Designing a nanobody against zinc resistance-associated protein

How do you grip a surface that is oily in some places and charged in others? This site on zinc resistance-associated protein, from Pseudomonadota, is mostly helical, with tryptophan, methionine and leucine lying among arginines, glutamines and a glutamate. A binder has to cover the nonpolar groups while leaving the polar ones a partner or access to water.

The target sequence is: MMGQYGGGMPWMGAGMGPGMAGSYTMMPWAPPGLTSEQVQKIGQLQTESAARNRGLMQQAWEVQARLNGLYTADKRDWNEIRTASRTLFDLQRQQMDAMIDMQQKIDGLLTDSQRQEISRAWRGYGWMGAN

The starting design, a nanobody of 122 residues, is: DVQLVESGGGSVQAGGSLRLSCAASGRISSFEVLAWFRQAPGKEREFVVAIIQSDGDTSYADSVKGRFTISVDNAKDTVYLQMNSLKPEDTAVYYCAASKNAWPTVGTKIYWGLGTQVTVSS

Here is the predicted structure of the unmutated complex.
């Protein structure tokens, strides 16, 4: 069920939601033992990802406003409705790609031991099959 | 059911300022996103600015950056848009909008205001 877990993306903080936590600088999956250089680089990646997400979200809001106008018009243009709906789904795909891109870059900054700790944290949160 | 009502529109000379208000009939703090859109005659409704309430992050359209500022008064359940250095190109009906979700999907309910006219003469 959408929104019941109080969260933004599960990757960025299980149990945290857009209306509950609000900070993109919090990383509950962060392994112990990050160096100051790793923390700095991770923060830069998170900042870049947030900027990309804001751009995609702005576009998604514009497409949703267009869909609202198309459905409420006296004469519906079904071709334009289909096109705008497909655009909204593609923006969601781009958001997922941006999140995965950030995760991949962060993973590349870690040691093997740190990666193992992240894997244990993800299994503990049940990201793929939450109960 | 929350209703949004804009006010503060009007006519102003280029270079002037206006402040728009959007009063909510319910608790505005229950929304994750508060936003302003505008629609000029013959054009599609376009994004102006949004604020994510949980972290205060804002996103402005390039055409209004540095001139427009969004603010929120949760105690009064009101969203504001301060518009400075107005240009004739800013002439439009301005709408406030709100959503419980930051990312809209099919089925996301968006709460729209009725709109307020802003006219900027040269």

All structures and binding outcomes here are computed predictions, not laboratory measurements. Numbering runs sequentially along each chain and follows no antibody scheme.

At the start, the binder's three variable loops, CDR1 to CDR3, all touch the target, as does part of its framework. Each trial alters the working design, meaning the best so far, and is compared with it.

In trial 1, changing serine 54 to histidine in CDR2 is predicted to be neutral for binding. Serine hydrogen bonds to the backbone of target Pro18, while histidine finds no lasting partner. That bond to a target loop seems dispensable, and the working design stays as it is.

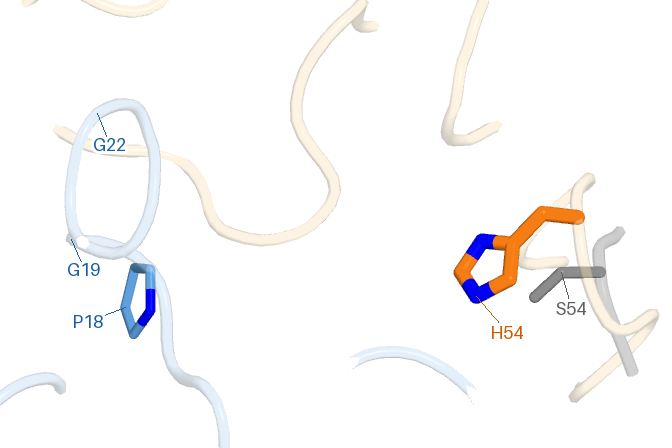
Serine 54 (gray, old) to histidine (orange, new), with target Pro18, Gly19 and Gly22 in blue. The close-ups each come from a single predicted structure, whose polar contacts are dashed; the discussion ignores those that don't recur across predictions.

Trial 2 changes aspartate 57 to glutamate in CDR2, and the computed binding outlook is likely neutral. The pose shifts, but the longer acid still forms a salt bridge with the positively charged target Arg54. Either length appears to serve, and aspartate stays.

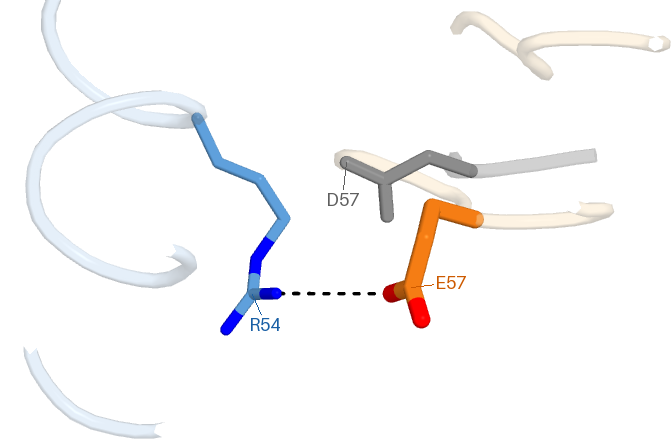
Aspartate 57 to glutamate, with target Arg54.

In trial 3, tryptophan 103 to glutamate in CDR3 is expected to make the binder less sticky. The tryptophan lies against target Leu56, Met57, Ala60, Leu91, Gln92 and Gln95. With glutamate, the binder cannot be placed reliably, probably because a smaller, charged group suits this largely nonpolar patch poorly. The change is dropped.

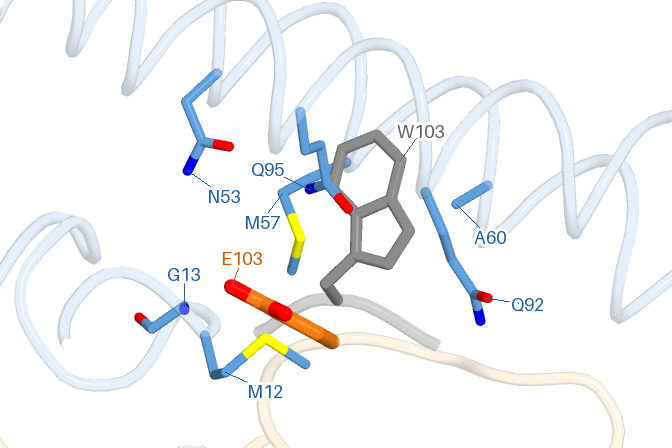
Tryptophan 103 to glutamate, with target Asn53, Met57, Ala60, Gln92 and Gln95.

Trial 4, proline 104 to tyrosine in CDR3, is unfavorable for predicted binding. Proline nestles against target Ala60, Trp61 and Gln64, whereas the tyrosine variant has no convincing pose. The new ring may be too large, or the loop may need proline's backbone constraint. Proline stays.

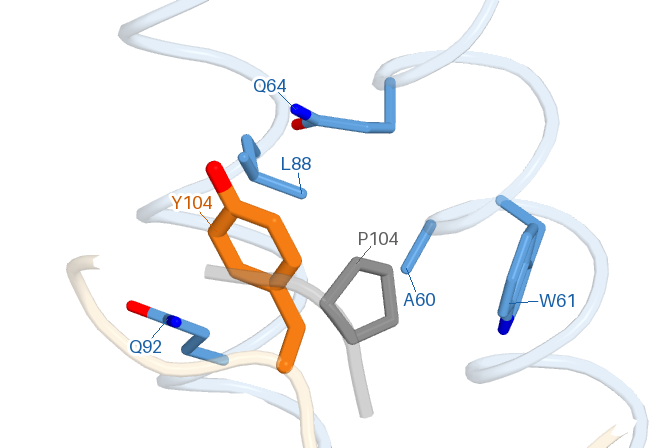
Proline 104 to tyrosine, overlaid on the earlier pose, with target Ala60, Trp61 and Gln64.

For trial 5, aspartate 55 to threonine in CDR2, the modelled outlook is likely neutral. Neither residue holds a contact with the target. The nearby salt bridge from binder Asp57 to target Arg54 disappears, and the contacts do not explain why this has no apparent cost. The change is not kept.

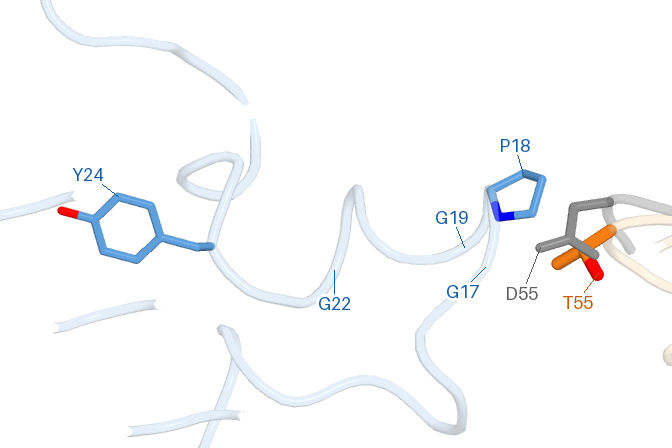
Aspartate 55 to threonine, with target Pro18, Gly19 and Tyr24.

In trial 6, proline 104 to glycine is predicted to leave the binder less sticky. Glycine removes the ring that meets target Ala60, Trp61 and Gln64, and the pose becomes uncertain. Glycine cannot be too bulky, so proline's particular shape or stiffness probably matters, and it is retained.

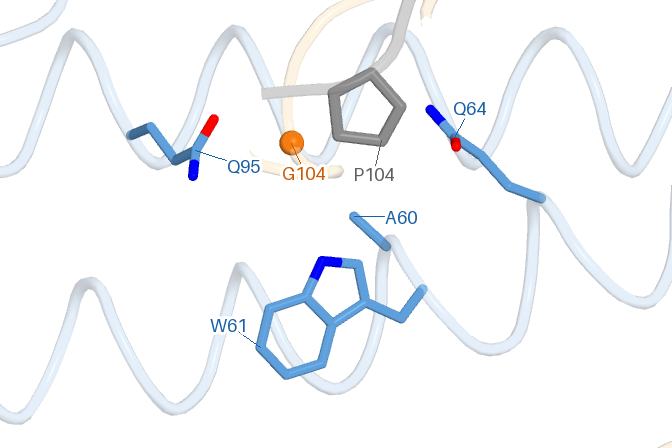
Proline 104 to glycine, with target Ala60, Trp61 and Gln64.

Trial 7 pairs proline 104 to isoleucine with isoleucine 110 to serine, both in CDR3, and is computed to be unfavorable for binding. Both original residues touch target Trp61 and Gln64, and no dependable pose emerges without them. Lost loop stiffness or lost nonpolar surface could be responsible. Neither change is kept.

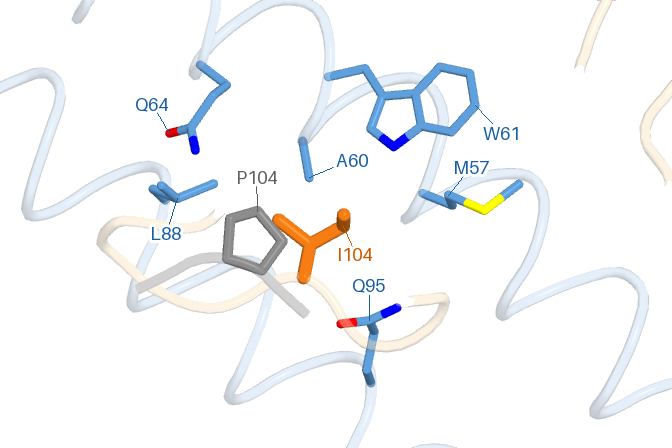
Proline 104 to isoleucine, with target Met57, Ala60, Trp61 and Gln64.

Trial 8 combines aspartate 57 to asparagine with proline 104 to leucine, and the predicted outlook is likely negative. The charge facing target Arg54 and the ring beside target Trp61 both go, leaving the binder's placement unresolved. Their effects cannot be separated here, and both changes are discarded.

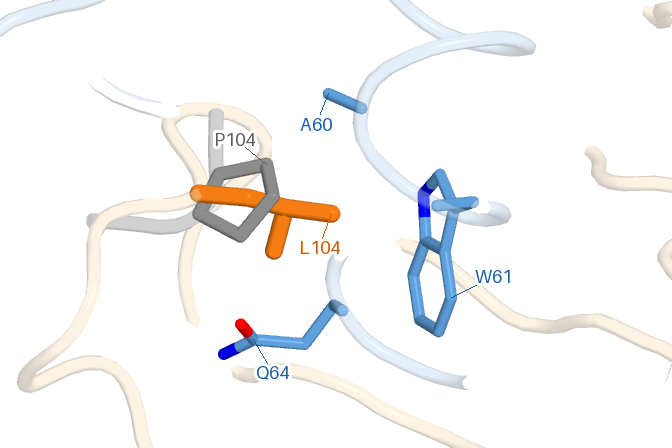
Proline 104 to leucine, with target Ala60, Trp61 and Gln64.

In trial 9, alanine 50 to tyrosine in CDR2 is expected to make the binder stickier. Alanine makes no consistent contact, but tyrosine reaches target Met57. Aromatic rings pack well against methionine's sulfur-bearing side chain, which seems to outweigh a lost salt bridge between framework Glu44 and target Arg66. Tyr50 joins the working design.

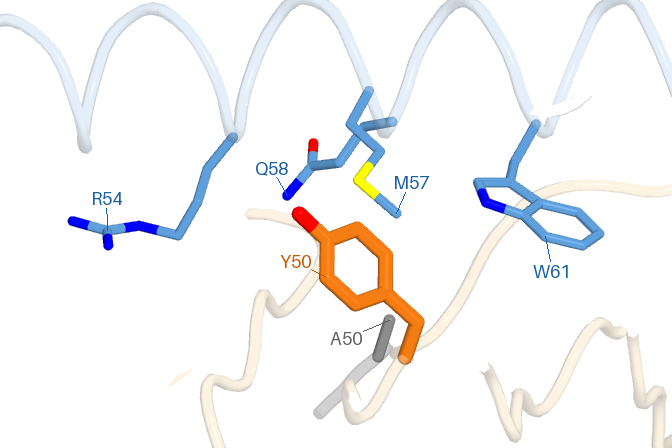
Alanine 50 to tyrosine, with target Arg54, Met57, Gln58 and Trp61.

Trial 10, alanine 102 to tyrosine in CDR3, is favorable for modelled binding. A backbone hydrogen bond to target Trp61 gives way to packing against target Met20 and Met57 and a hydrogen bond to target Asn53. Tyrosine's mix of nonpolar and polar character plausibly suits these neighbors.

Elsewhere, binder Val33 and Arg45 gain contact with target Met57 and Ala65 respectively, and a backbone hydrogen bond to target Gln64 passes from binder Thr108 to Pro104. Tyr102 is carried forward.

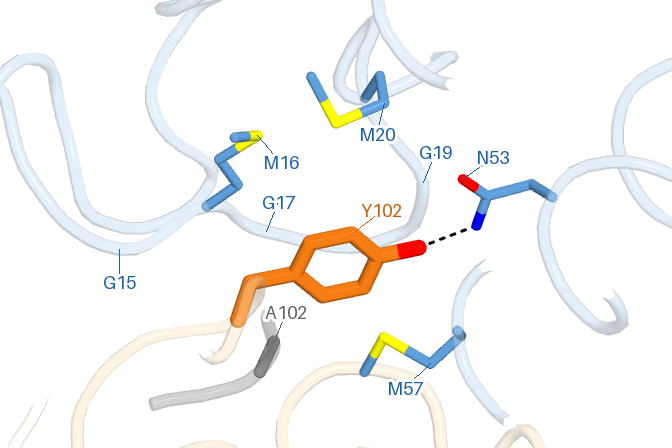
Alanine 102 to tyrosine, with target Gly19, Met20, Asn53 and Met57.

Trial 11 changes tyrosine 50 to alanine and, in CDR3, asparagine 101 to serine, for a strongly negative computed outlook. Alanine only grazes target Met57, and the contacts just gained by binder Val33 and Pro104 vanish, although Thr108 regains its bond. Position 101 has no stable contact either way, so the missing ring is the likelier cause. Both changes are dropped.

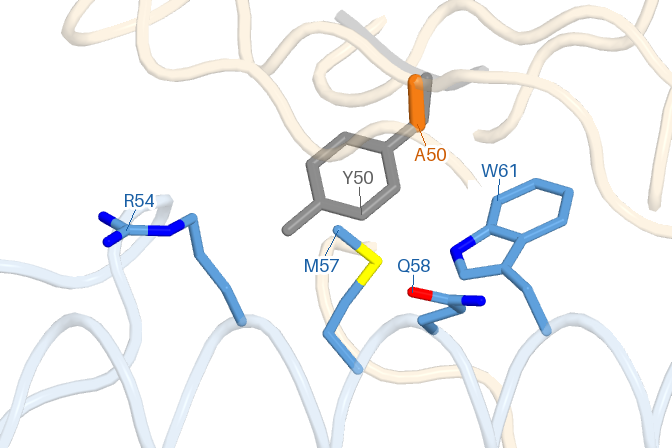
Tyrosine 50 to alanine, with target Arg54, Met57, Gln58 and Trp61.

In trial 12, aspartate 57 to asparagine alone is predicted to make the binder less sticky. Asparagine is similar in size but uncharged, and the salt bridge to target Arg54 is lost with nothing in its place. The charge appears useful in this design, though trial 5 cautions that losing the bridge does not always cost. Aspartate stays.

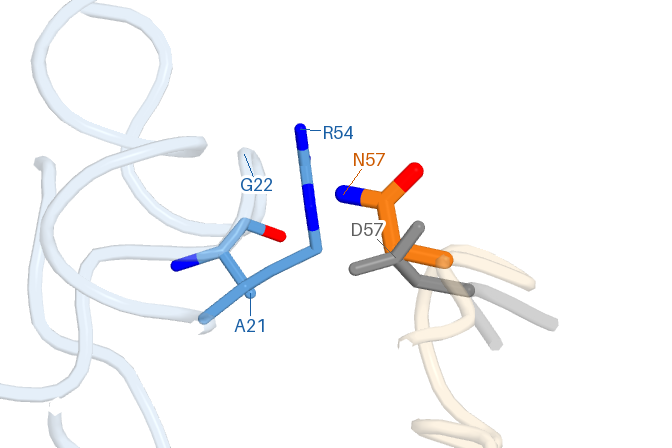
Aspartate 57 to asparagine, with target Ala21, Gly22 and Arg54.

Trial 13, valine 106 to phenylalanine in CDR3, is neutral for predicted binding. Valine touches target Ser85, Leu88 and Phe89, and phenylalanine keeps Ser85 and Phe89 but loses Leu88. The extra bulk seems to add nothing, so valine remains.

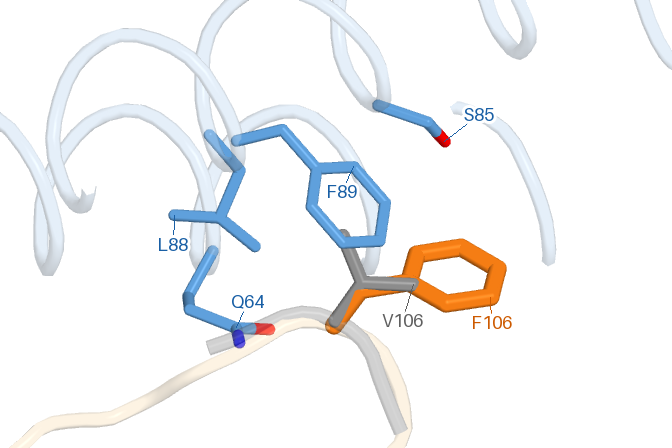
Valine 106 to phenylalanine, with target Ser85, Leu88 and Phe89.

For trial 14, tyrosine 50 to asparagine with serine 99 to asparagine in CDR3, the modelled outlook is strongly negative. Tyr50 rests on target Met57 and Ser99 on target Trp61, while the variant has no trustworthy pose. Lost aromatic packing or crowding beside the tryptophan could contribute. Neither change is adopted.

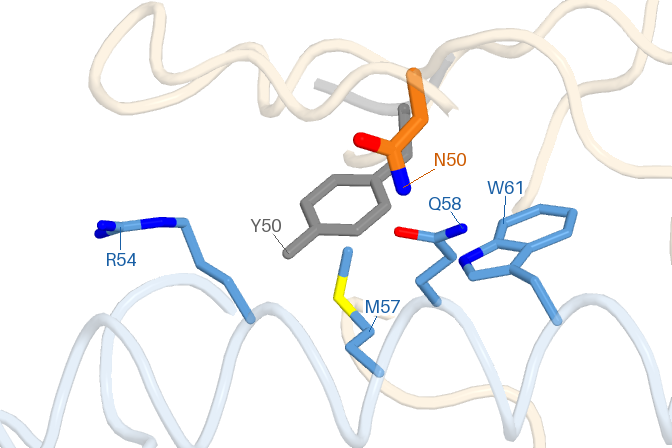
Tyrosine 50 to asparagine, with target Arg54, Met57, Gln58 and Trp61.

In trial 15, tyrosine 50 to glutamate is expected to make the binder far less sticky. An acid replaces the ring against target Met57, and no clear binding arrangement remains. This single change isolates position 50 and suggests that it needs nonpolar bulk, even with target Arg54 nearby. Tyrosine stays.

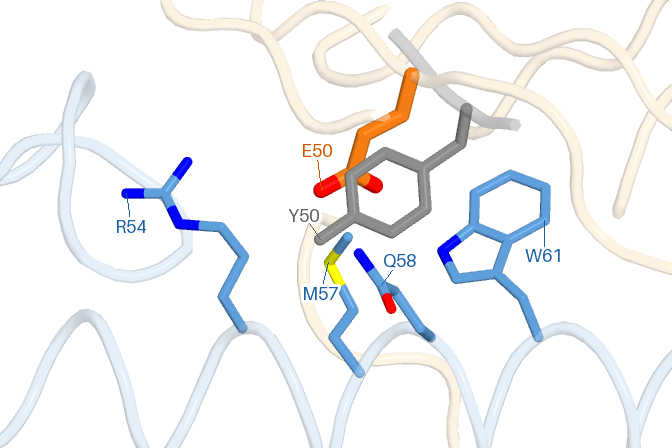
Tyrosine 50 to glutamate, with target Arg54, Met57, Gln58 and Trp61.

Trial 16, valine 33 to lysine in CDR1 with tyrosine 50 to serine, is computed to be highly unfavorable for binding. Both original residues touch target Met57, and valine also meets target Trp61. The variant cannot be positioned with confidence, plausibly because a charge and a small hydroxyl cover this oily surface poorly. Both are discarded.

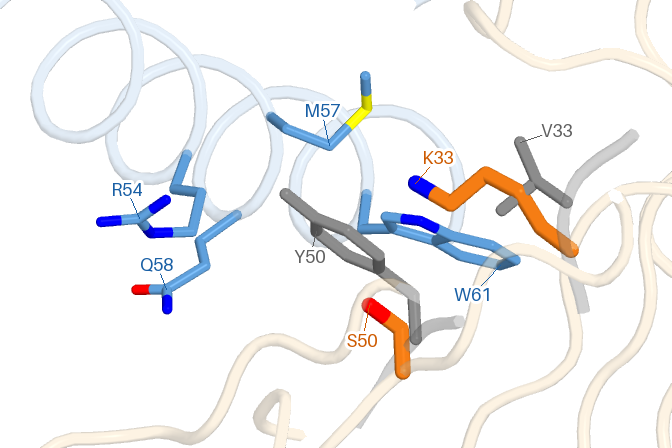
Valine 33 to lysine and tyrosine 50 to serine, with target Arg54, Met57, Gln58 and Trp61.

Trial 17 combines aspartate 57 to lysine with tyrosine 102 to serine, and the predicted outlook is strongly negative. Lysine lies against target Arg54, putting like charges where the salt bridge was. Serine merely brushes target Met57 and Trp61, giving up tyrosine's contacts with target Met20 and Asn53. Binder Tyr50 gains contacts while Val33, Arg45 and Ser59 lose some. Either change could be costly, and neither is kept.

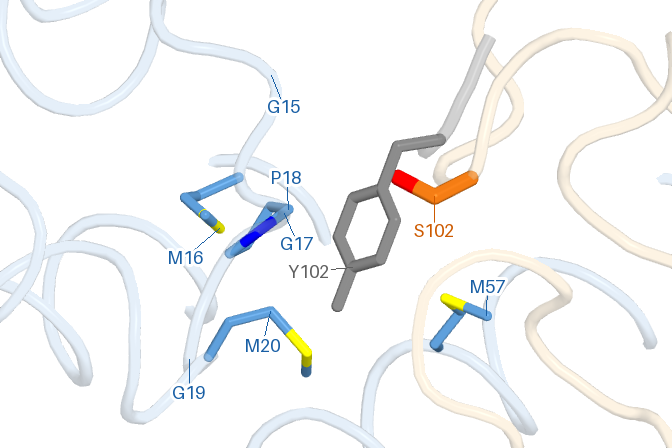
Tyrosine 102 to serine, with target Pro18, Gly19, Met20 and Met57.

In trial 18, valine 33 to alanine with threonine 105 to phenylalanine in CDR3 is predicted to make the binder stickier. Phenylalanine gives up threonine's hydrogen bond to target Gln92, keeps the backbone bond to target Gln64, and settles against target Ala60, Leu91, Gln92 and Gln95. Binder Trp103 cedes Ala60 and Leu91 and meets target Asn53, which loses its hydrogen bond to binder Tyr102.

Ala33 leaves target Met57 and only skims target Trp61, but binder Ala35 and Tyr50 now touch that tryptophan. The new ring and this repacking could both help, and the trial does not separate them. Both changes are kept.

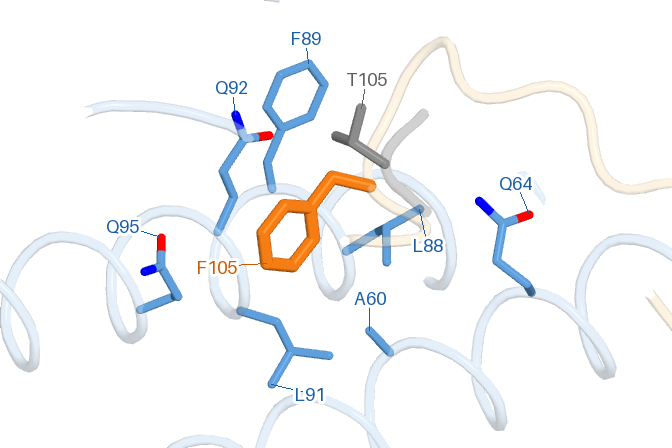
Threonine 105 to phenylalanine, with target Ala60, Gln64, Leu91, Gln92 and Gln95.

The best design overall carries valine 33 to alanine, alanine 50 to tyrosine, alanine 102 to tyrosine and threonine 105 to phenylalanine. Its predicted binding is far better than that of the starting design, with moderate confidence in the modelled interface.

Its sequence is: DVQLVESGGGSVQAGGSLRLSCAASGRISSFEALAWFRQAPGKEREFVVYIIQSDGDTSYADSVKGRFTISVDNAKDTVYLQMNSLKPEDTAVYYCAASKNYWPFVGTKIYWGLGTQVTVSS

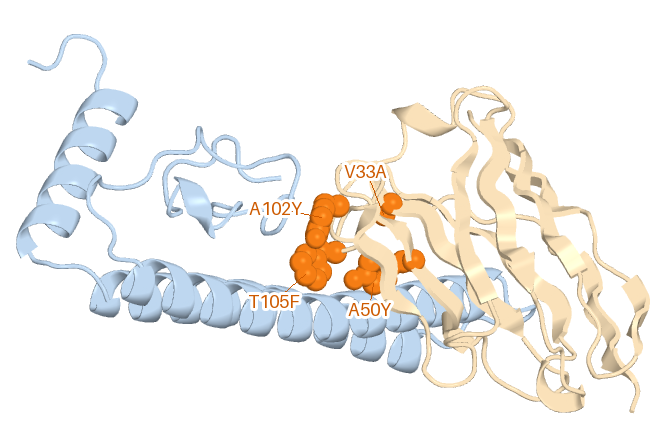
The final complex, with the target in pale blue, the binder in pale orange and the changed side chains as orange spheres.

The predictions favor a binder that lays aromatic rings over the target's nonpolar helical surface. Tyrosines at binder positions 50 and 102 and tryptophan at 103 gather around target Met57, and proline at 104 fits beside target Ala60 and Trp61. Phenylalanine at 105 extends the cover toward target Leu91, though it is tested only together with alanine at 33. An acid at binder position 57 is favored opposite target Arg54, while binder positions 54, 55 and 106 tolerate the alternatives tried. The predictions argue against replacing Pro104, removing the negative charge at 57, or trading the interface rings for small or charged side chains.